Interviewer: What is the target?

Designer: An FMN reductase from Aliidongia dinghuensis, possibly just one domain. Its site consists of beta strands and adjoining loops, facing a 94-residue minibinder.

Interviewer: The target sequence is MGLVPAAVTIITARHGALRNGLTATAVTSVSAEPPQLLICVNRQASAEPLIDGAGRFAVNILTPAHEDAARRFAQSKLSAEERFAGGWIDLPSGVPALADALAVFDCRVVQQSRLGTHSLFIGEVLEIATGAGEPLLYHAGRYRTLA

The starting binder is DDDDDELYFDFFQAEMEIDKDGNYDIKLLGEYEKKGEIFDVVVKLKTKGDKQYVTFKQKSEKSGKEKVYKFVAKSPKELEEAFKPVFEDIQKNV

Co-folded model of the target and the binder:
Amino acid sequence: MGLVPAAVTIITARHGALRNGLTATAVTSVSAEPPQLLICVNRQASAEPLIDGAGRFAVNILTPAHEDAARRFAQSKLSAEERFAGGWIDLPSGVPALADALAVFDCRVVQQSRLGTHSLFIGEVLEIATGAGEPLLYHAGRYRTLA
Amino acid sequence: DDDDDELYFDFFQAEMEIDKDGNYDIKLLGEYEKKGEIFDVVVKLKTKGDKQYVTFKQKSEKSGKEKVYKFVAKSPKELEEAFKPVFEDIQKNV
């Protein structure tokens, strides 16, 4: 079931003075007017209350150069300071963004649902920034590249 | 070993459609493992106005046995309360 390669993202948020993020693959978009994204966030993730409180998040599409960042944001025991070790900027909203990401989607929450262990957030895309490279993939428990 | 009581549950794929009225049709694919047995999970969430209609299906990869849970809610709190027994059933190791 989970053997299909997936593009790796880091979802980031800020609420007040606190910032955090999580590594995620269950992210999808729809070509609506305006464009929207769905993210699925474990409710135990440190970023979840920040997304809920701020009503804002960014989705950072990773390249292979970001594998270390993907690993840091997947480790529940690391502090936000440890996770945000280099390469991050603040968007005008204050939400962290990966400066050299393949793409960054800056989103405003327009709907959410709570499904037991996970929160679903639907975000309206406010701004897109694009970079260069190819996506970092996750497949069969491993980080991978195209080719 | 006490950490084995936690739900090993992840969603690895999501699909979403939005109709002309702004209603969402969402499908999530996930899986969890309980006592070495893997369960495939499909969650469907459809909205109509303020209401949210959720179907939670799980299927044992070993036995093929399915369970289906359905909910209707008008708020996140109602949905969370309706989902609580399903989550407790999945979370319990006994």
């Amino acid at each position: 079931m989970g053997l299909v390669p997936a593009a790796v993202t880091i979802i980031t948020a800020r609420h007040g003075a606190l910032r955090n993020g999580l590594t995620a693959t269950a992210v999808t978009s729809v070509s609506a007017e305006p464009p929207q994204l769905l993210i699925c966030v474990n409710r135990q993730a440190s970023a979840e209350p920040l997304i809920d409180g701020a009503g804002r998040f960014a989705v950072n599409i990773l390249t292979p150069a970001h594998e270390d960042a993907a690993r840091r944001f997947a480790q529940s025991k690391l502090s936000a300071e440890e996770r945000f070790a280099g390469g991050w900027i603040d968007l005008p909203s204050g939400v962290p963004a990966l400066a050299d990401a393949l793409a960054v989607f800056d989103c405003r929450v327009v709907q959410q649902s709570r499904l037991g262990t996970h929160s679903l957030f639907i975000g309206e895309v406010l701004e897109i920034a694009t970079g260069a490279g190819e996506p970092l993939l996750y497949h069969a428990g491993r980080y991978r590249t195209l080719a | 070993d006490d950490d084995d009581d936690e739900l090993y549950f992840d969603f690895f794929q999501a699909e979403m459609e939005i109709d002309k009225d702004g209603n969402y049709d969402i499908k999530l694919l996930g899986e969890y493992e309980k006592k070495g047995e893997i369960f495939d999970v499909v969650v469907k969430l459809k909205t109509k106005g303020d209401k949210q209609y959720v179907t939670f299906k799980q299927k044992s990869e070993k036995s093929g046995k399915e369970k289906v849970y359905k909910f209707v809610a008008k708020s996140p709190k109602e949905l969370e309360e309706a989902f609580k027994p399903v989550f407790e059933d999945i979370q319990k190791n006994v």

What are the outcomes based on?

Designer: Every structure and effect here is computed, and none is measured.

Interviewer: The first mutant combines E15K and I26L. E15 grazes target T28, and I26 rests on target L38. Which binds more strongly, mutant or start?

Designer: The start, by prediction, so it remains the working design. The mutant has no reliable pose to explain why.

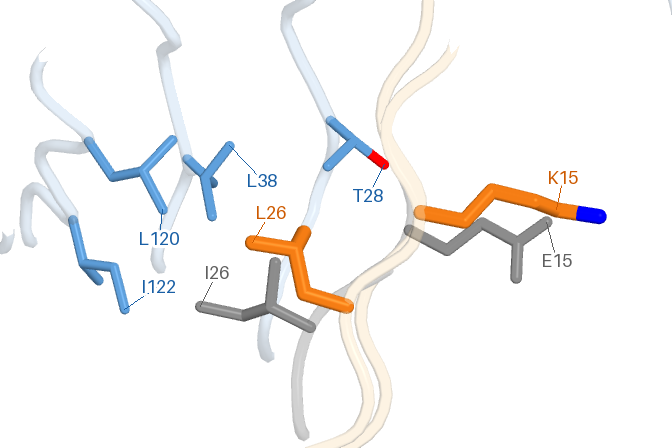
I26L and E15K near target T28 and L38, with old side chains gray, new ones orange and target residues blue. Dashes in these pictures mark polar contacts in a single prediction; a bond that most other predictions lack is treated as absent in the text.

Interviewer: How do D4Y and E80D affect the bound state? Loop residue D4 has no steady contact, while E80, on the helix, forms salt bridges with target R43 and R114.

Designer: It is predicted to be stabilised, and both carry forward. D80 keeps the R43 bridge and makes a backbone hydrogen bond with R114, while Y4 finds no steady partner. The shorter acid may let the helix sit closer, though neither substitution is isolated.

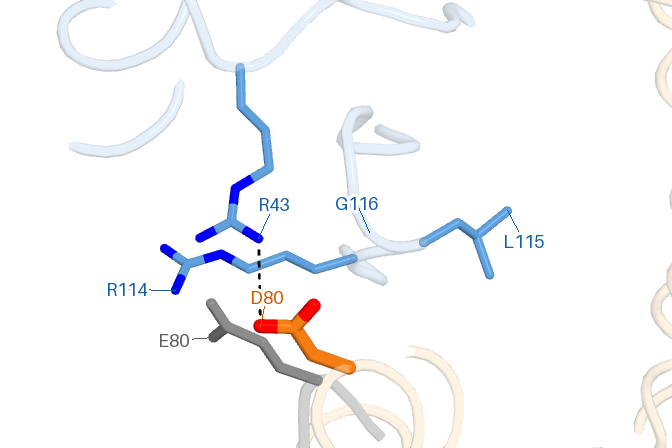
E80D with target R43 and R114.

Interviewer: Do Q13R and I18Q improve binding? Q13 brushes target V4 and A26, and I18 lies against target V30 and Q36.

Designer: No, predicted binding drops. R13 remains peripheral, and Q18 only skims its partners, so lost nonpolar packing may be the cost here.

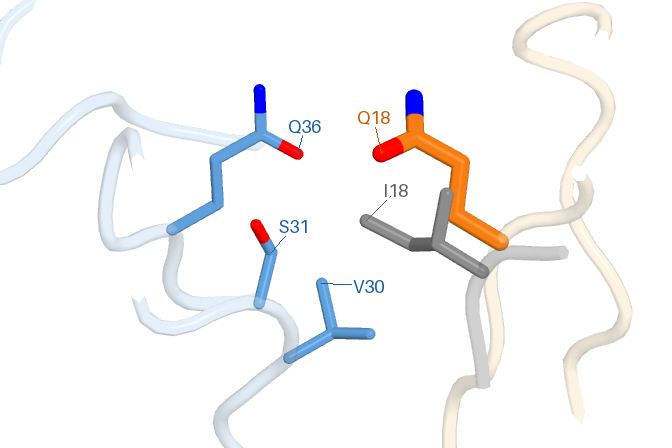
I18Q with target V30 and Q36.

Interviewer: Does I18Q with Y24L give the target a stronger partner? Y24 hydrogen-bonds to target Q36 and packs against target Q111 and I122.

Designer: A weaker one is predicted. Both new residues make only glancing contact. Leucine lacks tyrosine's hydroxyl and reach, which probably loosens this end of the interface.

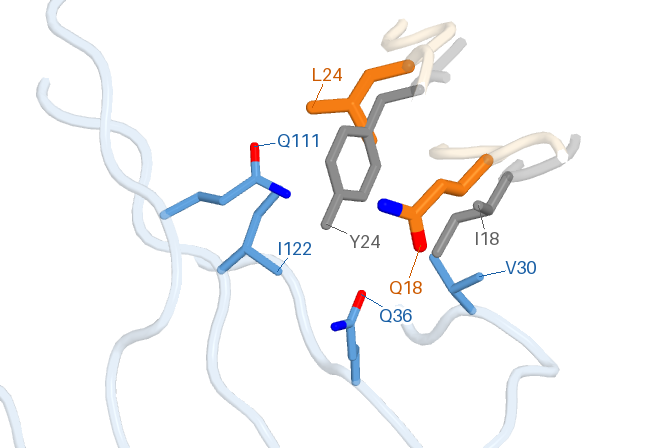
Y24L and I18Q with target V30, Q36, Q111 and I122.

Interviewer: Rank I26Y plus D80I against the working design. They replace the isoleucine on target L38 and the acid paired with target R43.

Designer: The working design is predicted to bind far more strongly. No trustworthy pose emerges, but isoleucine cannot form a salt bridge, which may contribute.

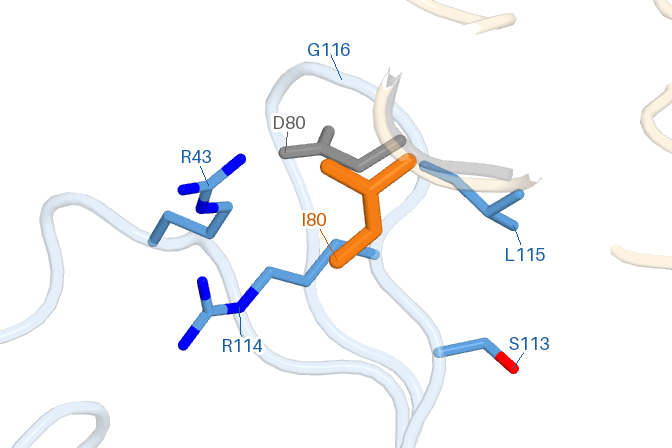
D80I overlaid on the earlier pose, near target R43 and R114.

Interviewer: What happens to the complex when I26Y comes with P76N instead? P76 lightly touches target Q111 through S113.

Designer: It is destabilised in the model. Y26 packs against target L38, L120 and I122 and hydrogen-bonds to Q111, while N76 bonds to the target backbone at Q112 and R114. Yet binder F12 loses its backbone bond to target T25, and binder A14 leaves target A26. The larger ring may be prying the binder's first strand away.

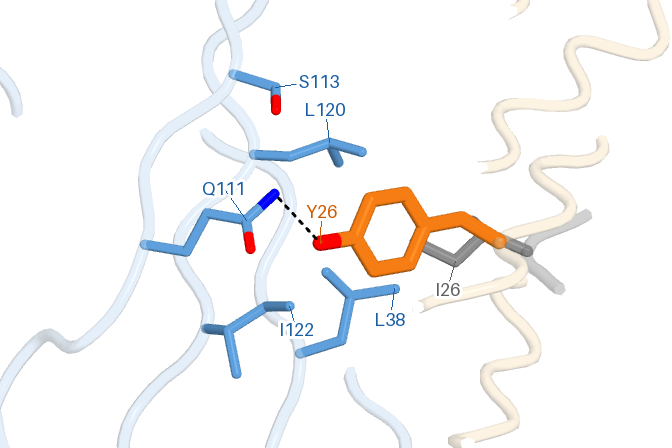
I26Y with target L38, Q111, L120 and I122.

Interviewer: Do D10L and M16W help? D10 grazes target H118, and M16 nestles among target V30, Q36, L37, L38 and I122.

Designer: No, predicted binding is far worse, with no dependable pose. Tryptophan may be too bulky for that enclosed spot.

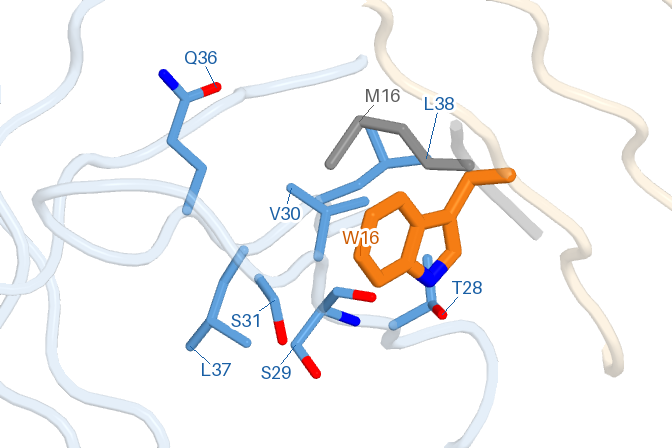
M16W overlaid on the earlier pose, near target V30, Q36 and L38.

Interviewer: Is the binder a stronger partner with F12Y and M16V? M16 sits as before, and F12 lies against target M1 and G2, with its backbone bonded to target T25.

Designer: No, it is expected to be weaker. Y12 keeps the bond and M1 but loses G2, and V16 reaches only target T28 and V30. Binder Y24 and L28 pick up target V30 and L115, evidently without compensating. Valine's branched shape may fit poorly, or the new hydroxyl may be responsible.

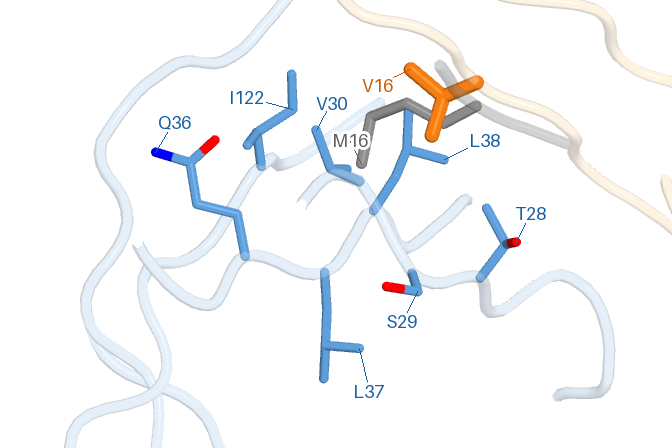
M16V with target T28, V30 and L38.

Interviewer: Which is stronger, the working design or E15S with L28W? E15 skims target T28 and L38, and L28 leans on target L120.

Designer: The working design, by a wide predicted margin. The mutant's placement is uncertain, but tryptophan could crowd the space between the two sheets.

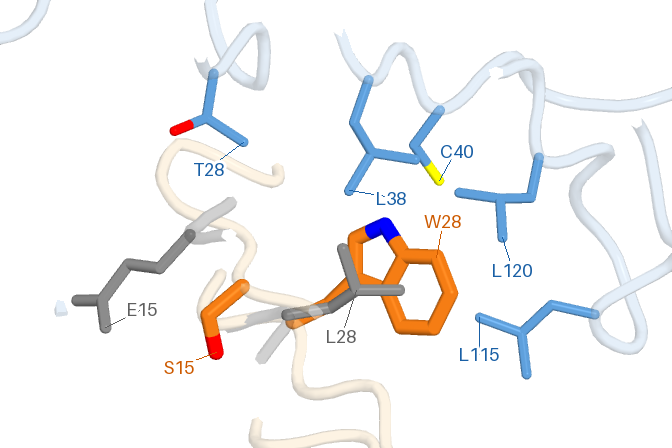
L28W and E15S near target T28, L38 and L120.

Interviewer: How does the bound state respond to E15F and L79Y? E15 is marginal, as before, and L79 packs against target L115.

Designer: It is computed to be less stable. F15 only brushes target T28, and Y79 trades L115 for target R114. Binder F9 and V43 gain contacts with target H118 and L115, but the lost leucine pairing may matter more.

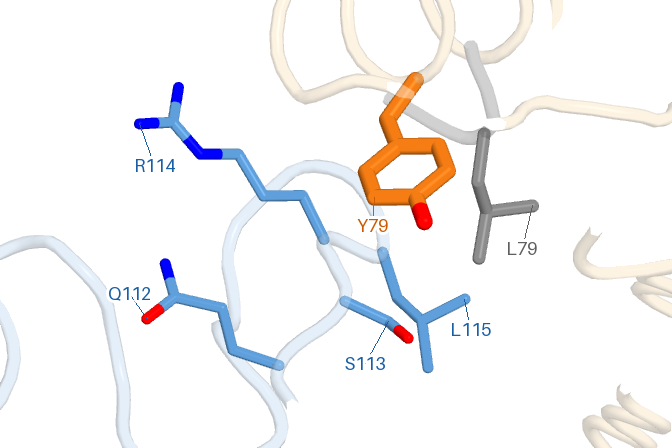
L79Y with target R114 and L115.

Interviewer: Does binding go up with D10E and F11G? D10 is barely involved, while F11 covers target C40 and H118.

Designer: No, it falls steeply in the prediction, leaving no credible pose. D10E is conservative, so I suspect F11G, which removes a ring and makes the strand more flexible.

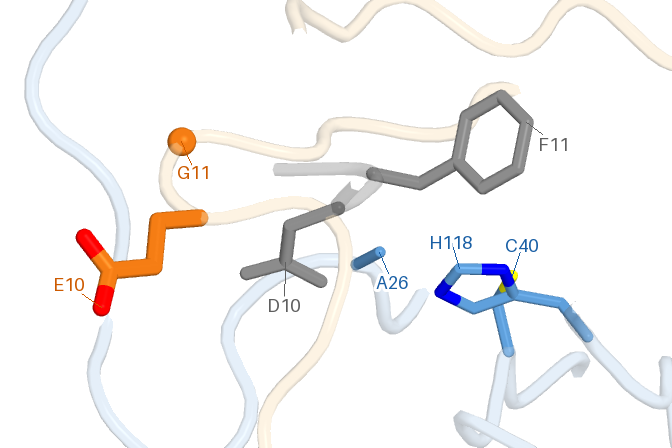
F11G and D10E overlaid on the earlier pose, near target C40 and H118.

Interviewer: Would L28F and L45P make a stronger partner? L28 rests on target L120, and L45 just reaches target L115 and L120.

Designer: A much weaker one is predicted, without a settled pose. Proline lacks the backbone NH a strand needs for pairing, and phenylalanine may add crowding.

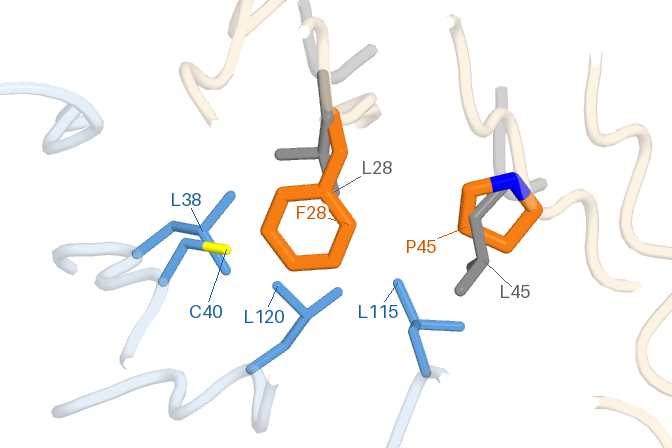
L28F and L45P overlaid on the earlier pose, near target L115 and L120.

Interviewer: How does Q13I with I26L rank? Q13 sits lightly by target V4 and A26, and I26 on target L38.

Designer: Far below the working design in predicted binding. Both mutants containing I26L lack a reliable pose, hinting that isoleucine's shape matters.

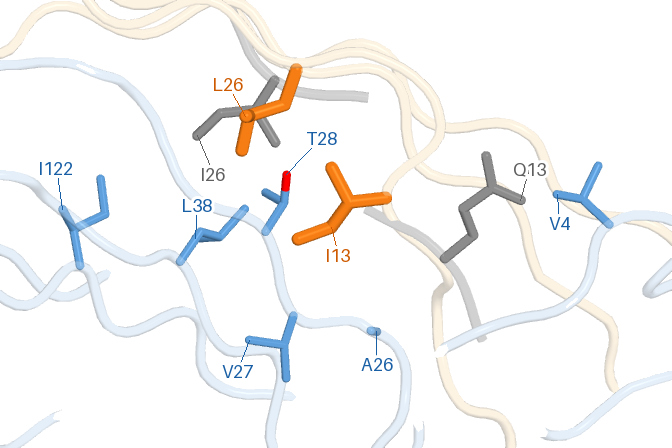
Q13I and I26L overlaid on the earlier pose, near target V4, A26 and L38.

Interviewer: What do M16A and I18Q do to the bound state? M16 fills the patch around target V30, L38 and I122, and I18 contacts target V30 and Q36.

Designer: They are predicted to stabilise it, and this becomes the working design. A16 touches just V30, and Q18 forms a backbone hydrogen bond with that residue. Binder Y24 gives up its Q36 bond and packs on V30, binder L28 reaches target C40, and binder D80 bonds to the backbone of target G116. Since I18Q fared worse with other partners, alanine may be letting the sheets settle closer than branched valine or bulky tryptophan allows.

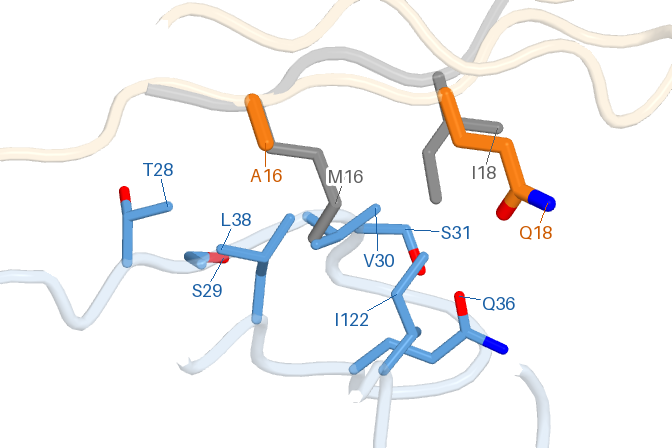
M16A and I18Q with target V30, Q36 and L38.

Interviewer: Do Q13R and V43I strengthen binding? Q13 now skims target V4, T25 and A26, and binder V43 grazes target L115.

Designer: Yes, predicted binding rises, and both are kept. R13 skims the same residues, I43 has no steady target contact, and binder Q18 loses its backbone bond. The contacts don't explain the gain.

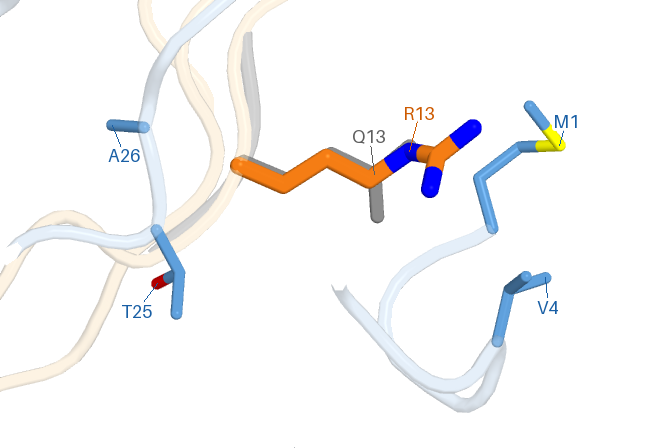
Q13R with target V4, T25 and A26.

Interviewer: Does the target get a stronger partner from Y8A and F87Q? Y8 brushes target N42, and F87 lies across target G116 and T117.

Designer: No, a far weaker one in the model. A8 loses steady contact, Q87 keeps only G116, and the binder shifts. Binder D80 loses its G116 bond, and new contacts, including a salt bridge from binder D3 to target R71, don't make up for the losses. The F87 ring may help seat the helix on this loop.

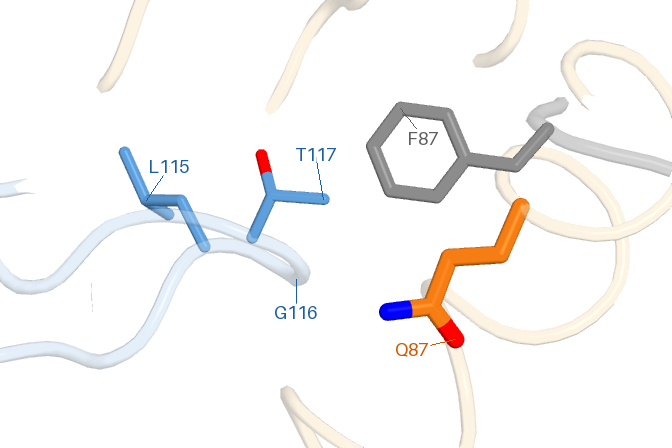
F87Q with target G116 and T117.

Interviewer: Which design comes out best overall?

Designer: The one carrying D4Y, Q13R, M16A, I18Q, V43I and E80D. It is predicted to bind far better than the start, with a confidently modelled interface.

Its sequence is DDDYDELYFDFFRAEAEQDKDGNYDIKLLGEYEKKGEIFDVVIKLKTKGDKQYVTFKQKSEKSGKEKVYKFVAKSPKELDEAFKPVFEDIQKNV

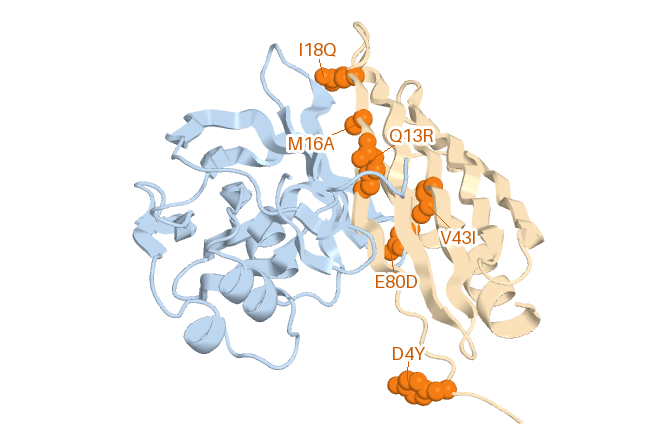
The final complex, with the target pale blue, the binder pale orange and side chains that differ from the start as orange spheres.

Interviewer: What does this target want from a binder?

Designer: With substitutions always paired, single-position preferences are inferences. The predictions favor a first strand whose backbone bonds through F12 and A14 to target T25 and T28, with aromatic F11 over target C40 and H118 and a small alanine at 16 beside target V30. On the second strand they favor Y24 against target V30, Q111 and I122, and aliphatic I26 and L28 across target L38, C40 and L120.

On the helix, they favor nonpolar L79, F83 and F87 along target L115 through T117, and a short acid at 80 facing target R43. They disfavor large rings at binder positions 16, 26, 28 and 79, leucine at 26, proline within a strand, and removing the rings at 11, 24 or 87.